Q: What surface of the target does this binder cover?

A: It covers one face of a helix and the neighbouring strands of a catalase from Enterobacterales, possibly a single domain of the enzyme. Every binding verdict here rests on predicted structures, with nothing measured.

Q: The target sequence is: MEKDPSLSLYADAEGDVKGRVVAVLLNERTSAQDLVHLLQALQAQGVHSKLLYSRMGEVIADDGSPLPIAGTFAGSPSLTVDAVVVPGGDLSALSQSGDARYYLLEAYKHLKPILLAGDARQLTSVLQVPAQGEEGVIVTNALDTPAADTLLALMTAHRVWSRSPKIAAIPA

The starting minibinder, 68 residues long, is: GYSYFPLKEDGKAYVFVIDLETGIIINNKEVAEGSLVFRDPDNVIWAYDKKTDELTKIFDKEEYEKYR

In silico complex, binder last:
Amino acid sequence: MEKDPSLSLYADAEGDVKGRVVAVLLNERTSAQDLVHLLQALQAQGVHSKLLYSRMGEVIADDGSPLPIAGTFAGSPSLTVDAVVVPGGDLSALSQSGDARYYLLEAYKHLKPILLAGDARQLTSVLQVPAQGEEGVIVTNALDTPAADTLLALMTAHRVWSRSPKIAAIPA
Amino acid sequence: GYSYFPLKEDGKAYVFVIDLETGIIINNKEVAEGSLVFRDPDNVIWAYDKKTDELTKIFDKEEYEKYR
């Protein structure tokens, strides 16, 4: 049963995002610049970020930095996070990952904000949304501070309620 | 425990601290570009700026206990 949008509006449309969690779906050679902008913006607002990958271990960012992996896509499902971000990087493995595709589709169906940066824009086809994005699906060339701020603003509403009619039309 | 990882952005350098139990980023600091970032035997994270001979503490166990 879908959540009643009117109750969400009464609760707190301008609510504090502190304590919310963003899943970051890492790819090979993830953009270090995208991550710096994202992680700083999230931490400044008290929003937590989890770096997820298809397997445990580490992923090397495009600046050569080893990134720690907090969990796998399957082990840290989108149910446990409030928004999903895919930074720029080499999408060849991520775009073919069934676990990653399922993660994004599940987050979308649960009305969660999604941000796709750089080559991650190709994942709009997985979500069946326009290539330039839509409300709640931010598509950007680079994950800069304005893009991160847009994501944070979407999170204050808890969910992307305008998406509800579209979800009802999607086959199970 | 906790660990760290560096990242670079537009000629700046940063050190992020991650809680290994939760995977959450719990601290970040800008450091001088080219700094050597390391962990000492007491698990204190430092950044050393070779140009100024300046040593900056990034994070330690006392700070971690306050976070937990």
């Amino acid at each position: 049963m879908e959540k009643d949008p009117s109750l969400s509006l009464y609760a707190d449309a301008e609510g504090d995002v502190k304590g919310r969690v963003v899943a970051v779906l890492l790819n090979e050679r993830t953009s270090a610049q995208d991550l710096v902008h994202l992680l700083q913006a999230l931490q400044a607002q008290g929003v937590h970020s989890k770096l997820l990958y298809s397997r445990m271990g580490e992923v090397i960012a495009d600046d050569g930095s080893p990134l720690p992996i907090a969990g796998t896509f399957a082990g840290s499902p989108s149910l446990t996070v409030d928004a999903v971000v895919v930074p720029g990087g080499d999408l060849s493995a991520l775009s073919q990952s069934g676990d990653a595709r399922y993660y994004l589709l599940e987050a979308y169906k649960h009305l969660k904000p999604i941000l796709l940066a750089g080559d991650a824009r190709q994942l709009t086809s997985v979500l069946q949304v326009p290539a330039q994005g839509e409300e709640g699906v931010i598509v950007t060339n680079a994950l800069d501070t304005p893009a991160a701020d847009t994501l944070l603003a979407l999170m204050t509403a808890h969910r992307v309620w305008s998406r509800s009619p579209k979800i009802a039309a999607i086959p199970a | 425990g906790y660990s760290y990882f560096p990242l670079k952005e537009d000629g700046k350098a940063y050190v992020f601290v991650i809680d290994l139990e939760t995977g959450i980023i719990i601290n970040n600091k800008e450091v001088a570009e080219g700094s050597l970032v390391f962990r000492d035997p007491d698990n204190v994270i430092w950044a050393y700026d070779k140009k100024t001979d300046e040593l900056t503490k990034i994070f330690d166990k006392e700070e971690y206990e306050k976070y937990r």

How do they meet?

A: The binder uses three strands. Its Phe5, Leu7, Tyr14, Phe16, Ile18 and Ile25 cover a largely nonpolar patch that includes the target's Val36, Leu39, Leu67 and Pro68. Polar contacts lie around that patch.

Q: Round 1 tries N28L. Is it predicted to improve recognition of the target?

A: No; predicted recognition is about the same, so the starting design remains the current lead. Asn28, on the binder's third strand, hydrogen-bonds to the target's Gln40 and Gln43. Leucine instead packs against Leu39 and Gln40, with a backbone bond to Gln43. Binder Glu9 gains a bond to Gln33 while Ile26 loses one to Gln43. The exchanges seem to balance.

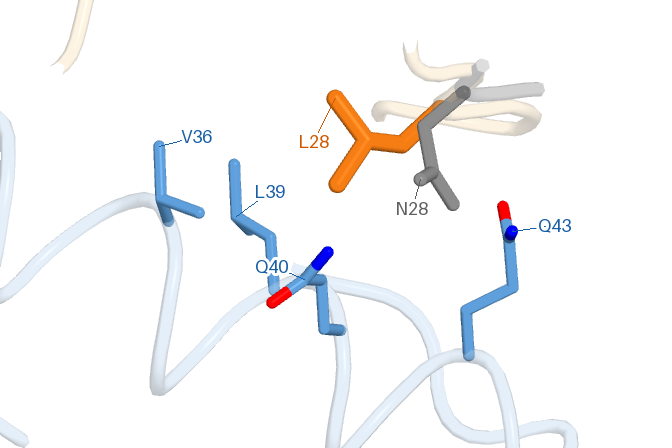
N28L beside the target's Leu39, Gln40 and Gln43, with the old side chain gray, the new one orange and target residues blue. These views use one predicted model apiece and draw its polar contacts as dashes; some don't hold up in repeat predictions, and the text doesn't count them.

Q: Round 2 combines K8A and Y14F. Is that predicted to strengthen or weaken binding?

A: To weaken it, so both are dropped. Lys8, on the first strand, bonds through its backbone to the target's Asp63, and Tyr14, on the second, rests on Val36 and Gln40. The variant cannot be placed reliably, and the loss could come from removing the charge, the hydroxyl or both.

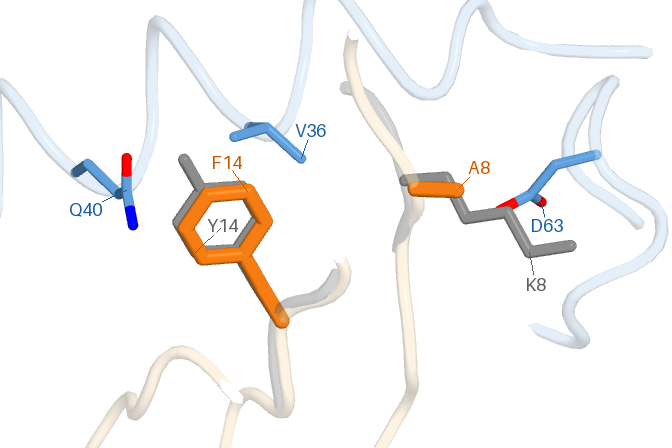
K8A and Y14F with the target's Val36, Gln40 and Asp63.

Q: Would you expect K8N, in round 3, to loosen the binder's hold?

A: No, the modelled hold is about the same, and the lead stands. Asparagine keeps the backbone bond to the target's Asp63 and adds side-chain bonding and packing there, to no clear benefit. A positive charge appears unnecessary at this position.

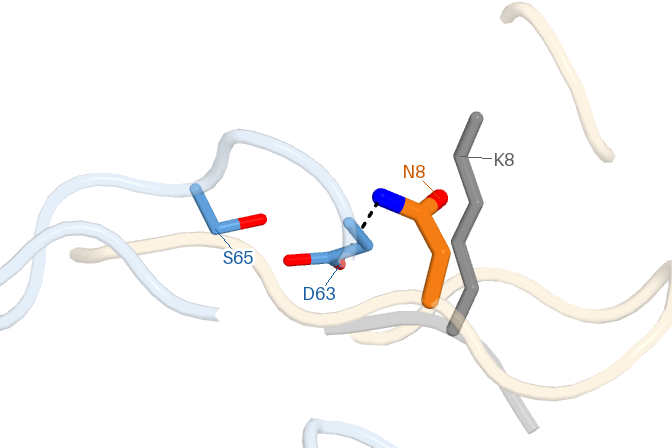
K8N near the target's Asp63 and Ser65.

Q: Does predicted binding get worse or better with L7F and D10N in round 4?

A: Much worse, and neither is kept. Leu7, on the first strand, nestles against the target's Ala32, Leu35 and Val36, while Asp10, in a loop, hydrogen-bonds to Gln33. The variant has no dependable binding position. A ring may crowd that patch, but the lost charge at position 10 could also matter.

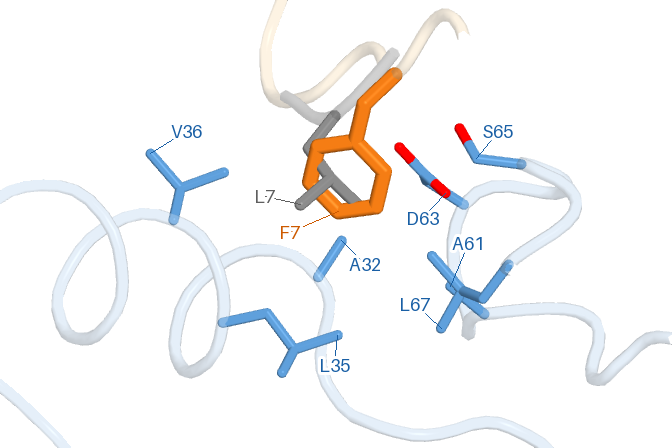
L7F among the target's Ala32, Leu35, Val36 and Leu67.

Q: In round 5, does I25K weaken predicted binding?

A: Yes, greatly, so it is discarded. Ile25, on the third strand, lies against the target's Leu39. With lysine, no convincing complex emerges, plausibly because burying a charge against a nonpolar side chain is costly.

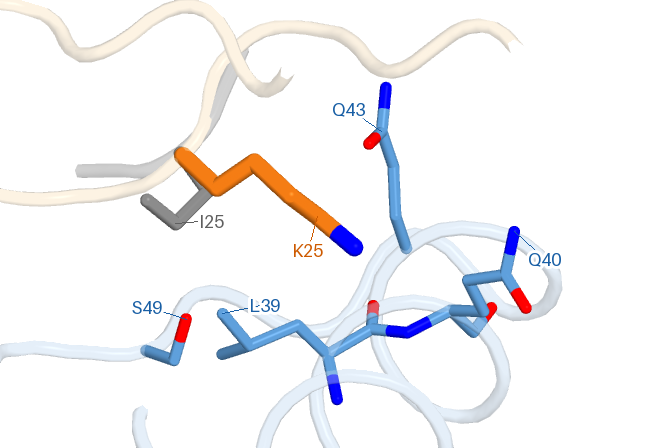
I25K, overlaid on the earlier design's pose, near the target's Leu39, Gln43 and Ser49.

Q: Round 6, L7R: keep or toss, on predicted binding?

A: Toss; it falls sharply. Arginine replaces the leucine that fits against the target's Ala32, Leu35 and Val36, and the binder's placement becomes uncertain. That patch offers a long, charged side chain no obvious partner. Both variants that replace Leu7 fare badly, though only this one isolates the position.

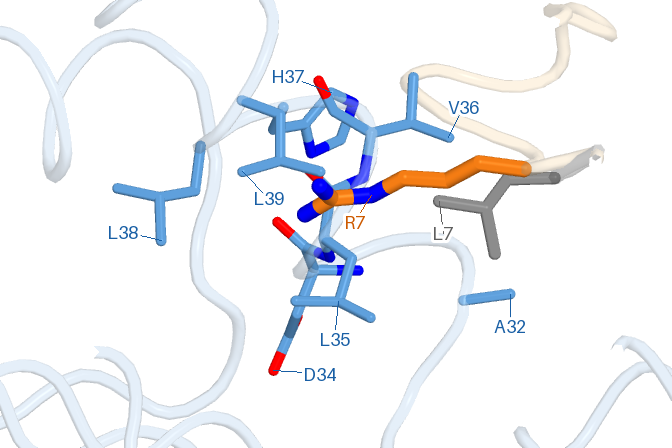
L7R, overlaid on the earlier design's pose, beside the target's Ala32, Leu35 and Val36.

Q: Do I25L and N28M together improve predicted recognition in round 7?

A: No, it is essentially unaffected, and the starting design still leads. Leu25 keeps the contact with the target's Leu39 and reaches Gln43, while Met28 gives up asparagine's hydrogen bonds to lean on Gln40. Binder Gly23 gains a backbone bond to Ser49, but Glu9, Tyr14 and Ile18 lose some packing. In this pairing, another nonpolar residue is tolerated at 25.

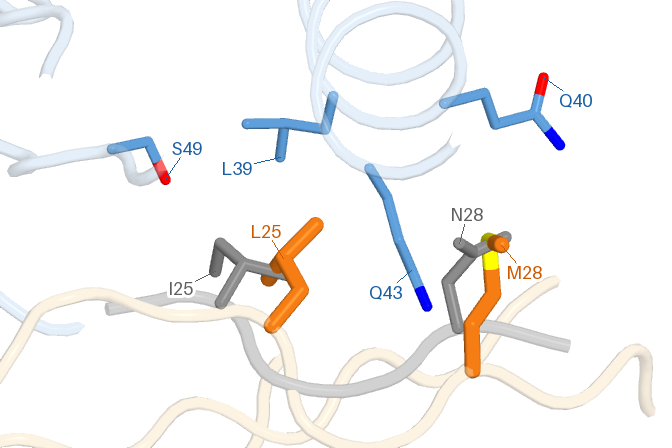
I25L and N28M with the target's Leu39, Gln40, Gln43 and Ser49.

Q: Is I24L, in round 8, predicted to strengthen or weaken binding?

A: To strengthen it greatly, and this becomes the current lead. Ile24, on the third strand, packs against the target's His48. Leucine retains that contact and extends to Val21 and Lys50. It branches farther from the backbone, which probably lets the same nonpolar bulk fit these strands better.

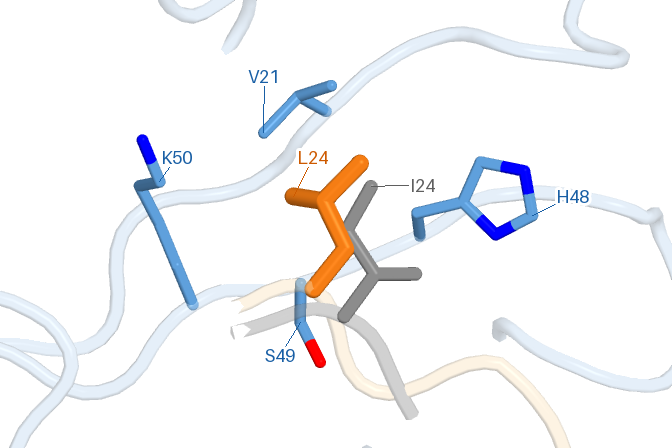
I24L against the target's Val21, His48 and Lys50.

Q: Would you expect L24H to loosen the hold in round 9?

A: Yes, the modelled hold loosens, so Leu24 stays. Histidine touches the same target residues, Val21, His48 and Lys50, so the contacts alone don't explain the drop. A flat, polar ring may suit valine and the carbon stem of lysine less well.

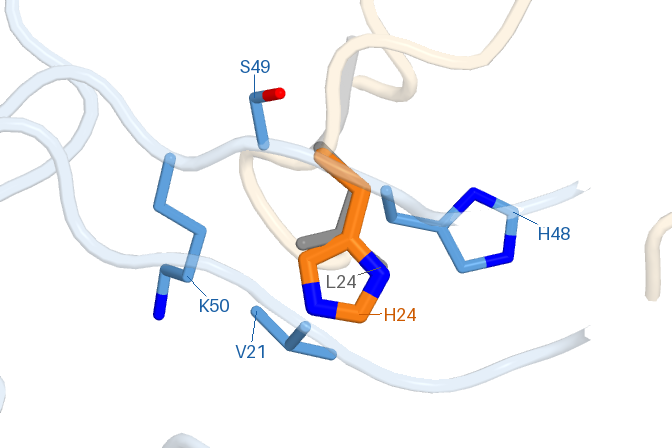
L24H against the target's Val21, His48 and Lys50.

Q: Round 10 pairs N27Y with N28M. Does predicted binding get worse or better?

A: Better, and both join the current lead. On the third strand, position 27 only grazes the target's Gln43 before and after. Asn28 has just a light touch on Leu39, Gln40 and Gln43 in the Leu24 design, whereas methionine packs against them and bonds to Gln43 through its backbone. Binder Ile26 picks up His48, though Pro6 loses its bond to Ser65 and Tyr14 and Phe16 shed some packing. Met28 makes the more visible change, but neither replacement is tested alone, and round 7 includes it without a gain.

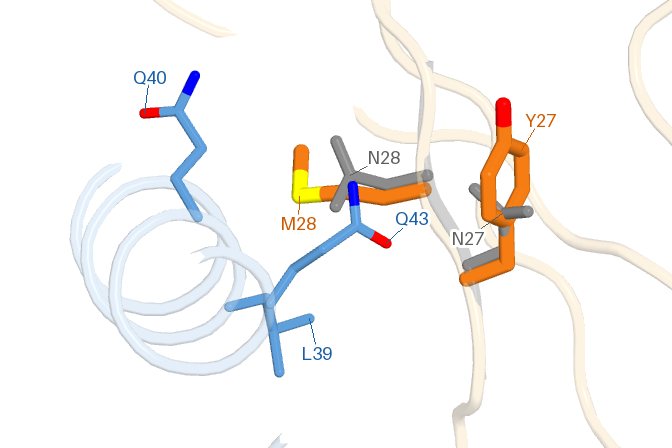
N27Y and N28M near the target's Leu39, Gln40 and Gln43.

Q: Does F5V weaken predicted binding in round 11?

A: Yes, severely, so it is rejected. Phe5, on the first strand, spans the target's Leu67 and Pro68. Valine reaches only Pro68, and binder Leu7 also loses Leu67. The smaller side chain seems to leave that patch poorly covered.

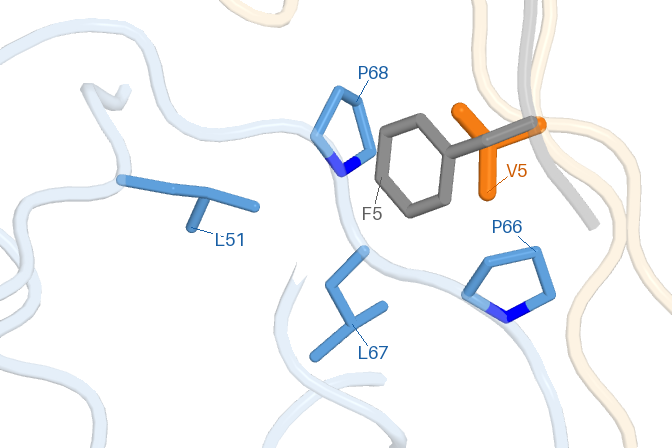
F5V near the target's Leu67 and Pro68.

Q: Round 12, T22E: keep or toss, going by the prediction?

A: Either, as predicted binding hardly moves; the lead retains threonine. This loop position only brushes the target's Lys50 with either residue. Glutamate could in principle pair with lysine, but no salt bridge appears.

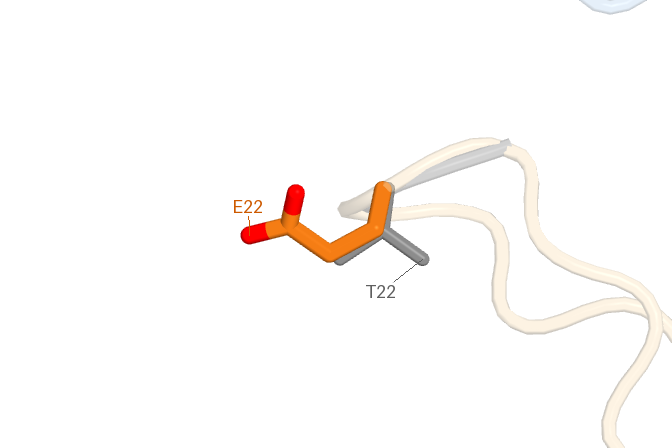
T22E, with no target residue close enough to be drawn.

Q: Does Y14W confer better predicted recognition in round 13?

A: No, it stays about level, and Tyr14 remains. In the current lead, this second-strand tyrosine rests on the target's Val36. Tryptophan also reaches Gln40, suggesting room for a larger ring but little reward for it.

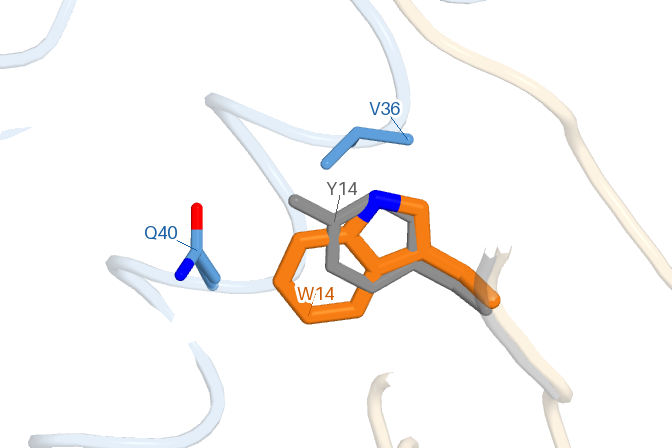
Y14W over the target's Val36 and Gln40.

Q: Is G23Y, in round 14, predicted to strengthen or weaken binding?

A: To weaken it drastically, so glycine stays. Gly23, on the third strand, skims the target's Ser49, Lys50 and Ala70. The tyrosine variant has no trustworthy placement. There may be no room for a ring, or the binder may need a backbone shape that glycine adopts more easily.

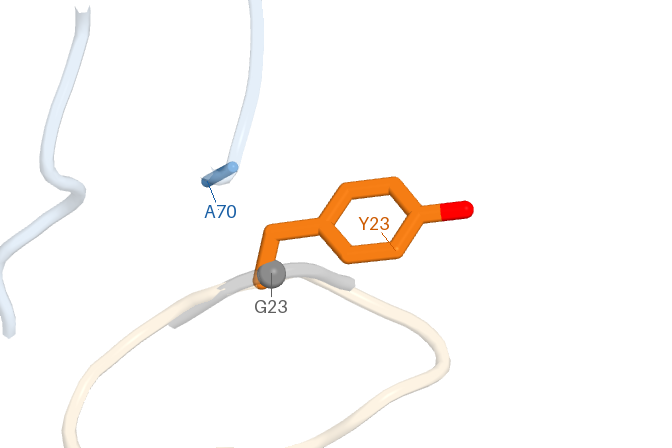
G23Y, overlaid on the earlier design's pose, near the target's Ala70.

Q: Would you expect E9R to loosen the hold in round 15?

A: Yes, the computed hold is weaker, and the lead is unchanged. Glu9, on the first strand, packs against the target's Gln33 and Val36. Arginine keeps only Gln33, so its long, positive side chain probably sits less comfortably against this helix.

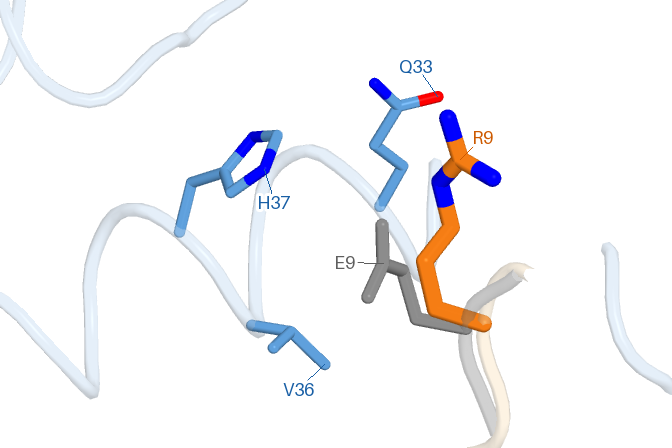
E9R beside the target's Gln33, Val36 and His37.

Q: With F5M in round 16, does predicted binding get worse or better?

A: Far worse, so Phe5 is retained. Like valine, methionine touches the target's Pro68 but misses Leu67. Binder Leu7 again loses Leu67, and Met28 slips off Gln43. Nonpolar character seems insufficient here without the ring's broad, rigid shape.

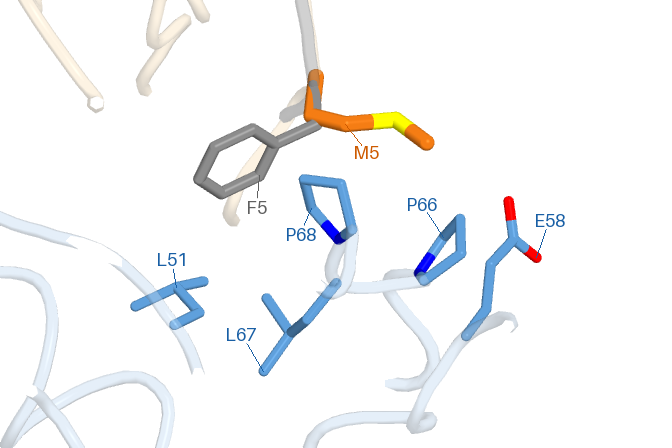
F5M near the target's Leu67 and Pro68.

Q: Does E9A weaken predicted binding in round 17?

A: No, it strengthens it, and this becomes the current lead. Alanine preserves glutamate's packing on the target's Gln33 and Val36, while neighbouring binder Asp10 gains hydrogen bonds to Gln33 and His37 and packs against Gln33. Taken with the arginine result, this suggests that a small side chain lets the adjoining loop settle against the helix.

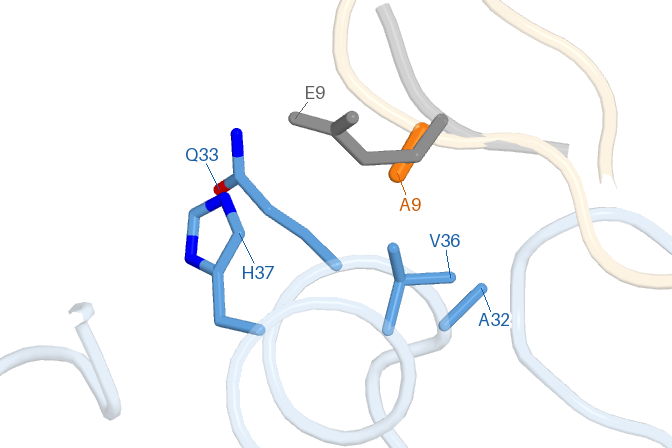
E9A beside the target's Gln33, Val36 and His37.

Q: Which design is best overall?

A: The one carrying E9A, I24L, N27Y and N28M. Its predicted binding is far better than the starting design's, and its interface is modelled with confidence.

Its sequence is: GYSYFPLKADGKAYVFVIDLETGLIIYMKEVAEGSLVFRDPDNVIWAYDKKTDELTKIFDKEEYEKYR

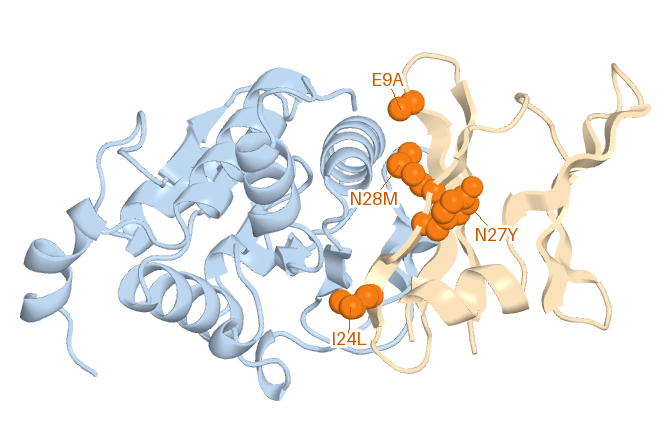
The whole final complex, with the target pale blue, the binder pale orange and side chains that differ from the start as orange spheres.

Q: What does this target want from a binder?

A: The predictions favor closely fitted nonpolar side chains at the centre. That means an aromatic ring at binder position 5 over the target's Leu67 and Pro68, leucine at 7 against Ala32, Leu35 and Val36, and isoleucine or perhaps leucine at 25 on Leu39. Leucine at 24, against Val21, His48 and Lys50, brings the largest predicted gain.

Around that centre, they favor a small residue at 9, with Asp10 bonding to the target's Gln33 and His37. Met28 along Leu39, Gln40 and Gln43 is supported only in company with Tyr27. Position 8 accepts lysine or asparagine, 14 tyrosine or tryptophan, and 22 threonine or glutamate.

They argue against positive charges at 7, 9 and 25, valine or methionine at 5, histidine at 24, and a bulky ring in place of Gly23.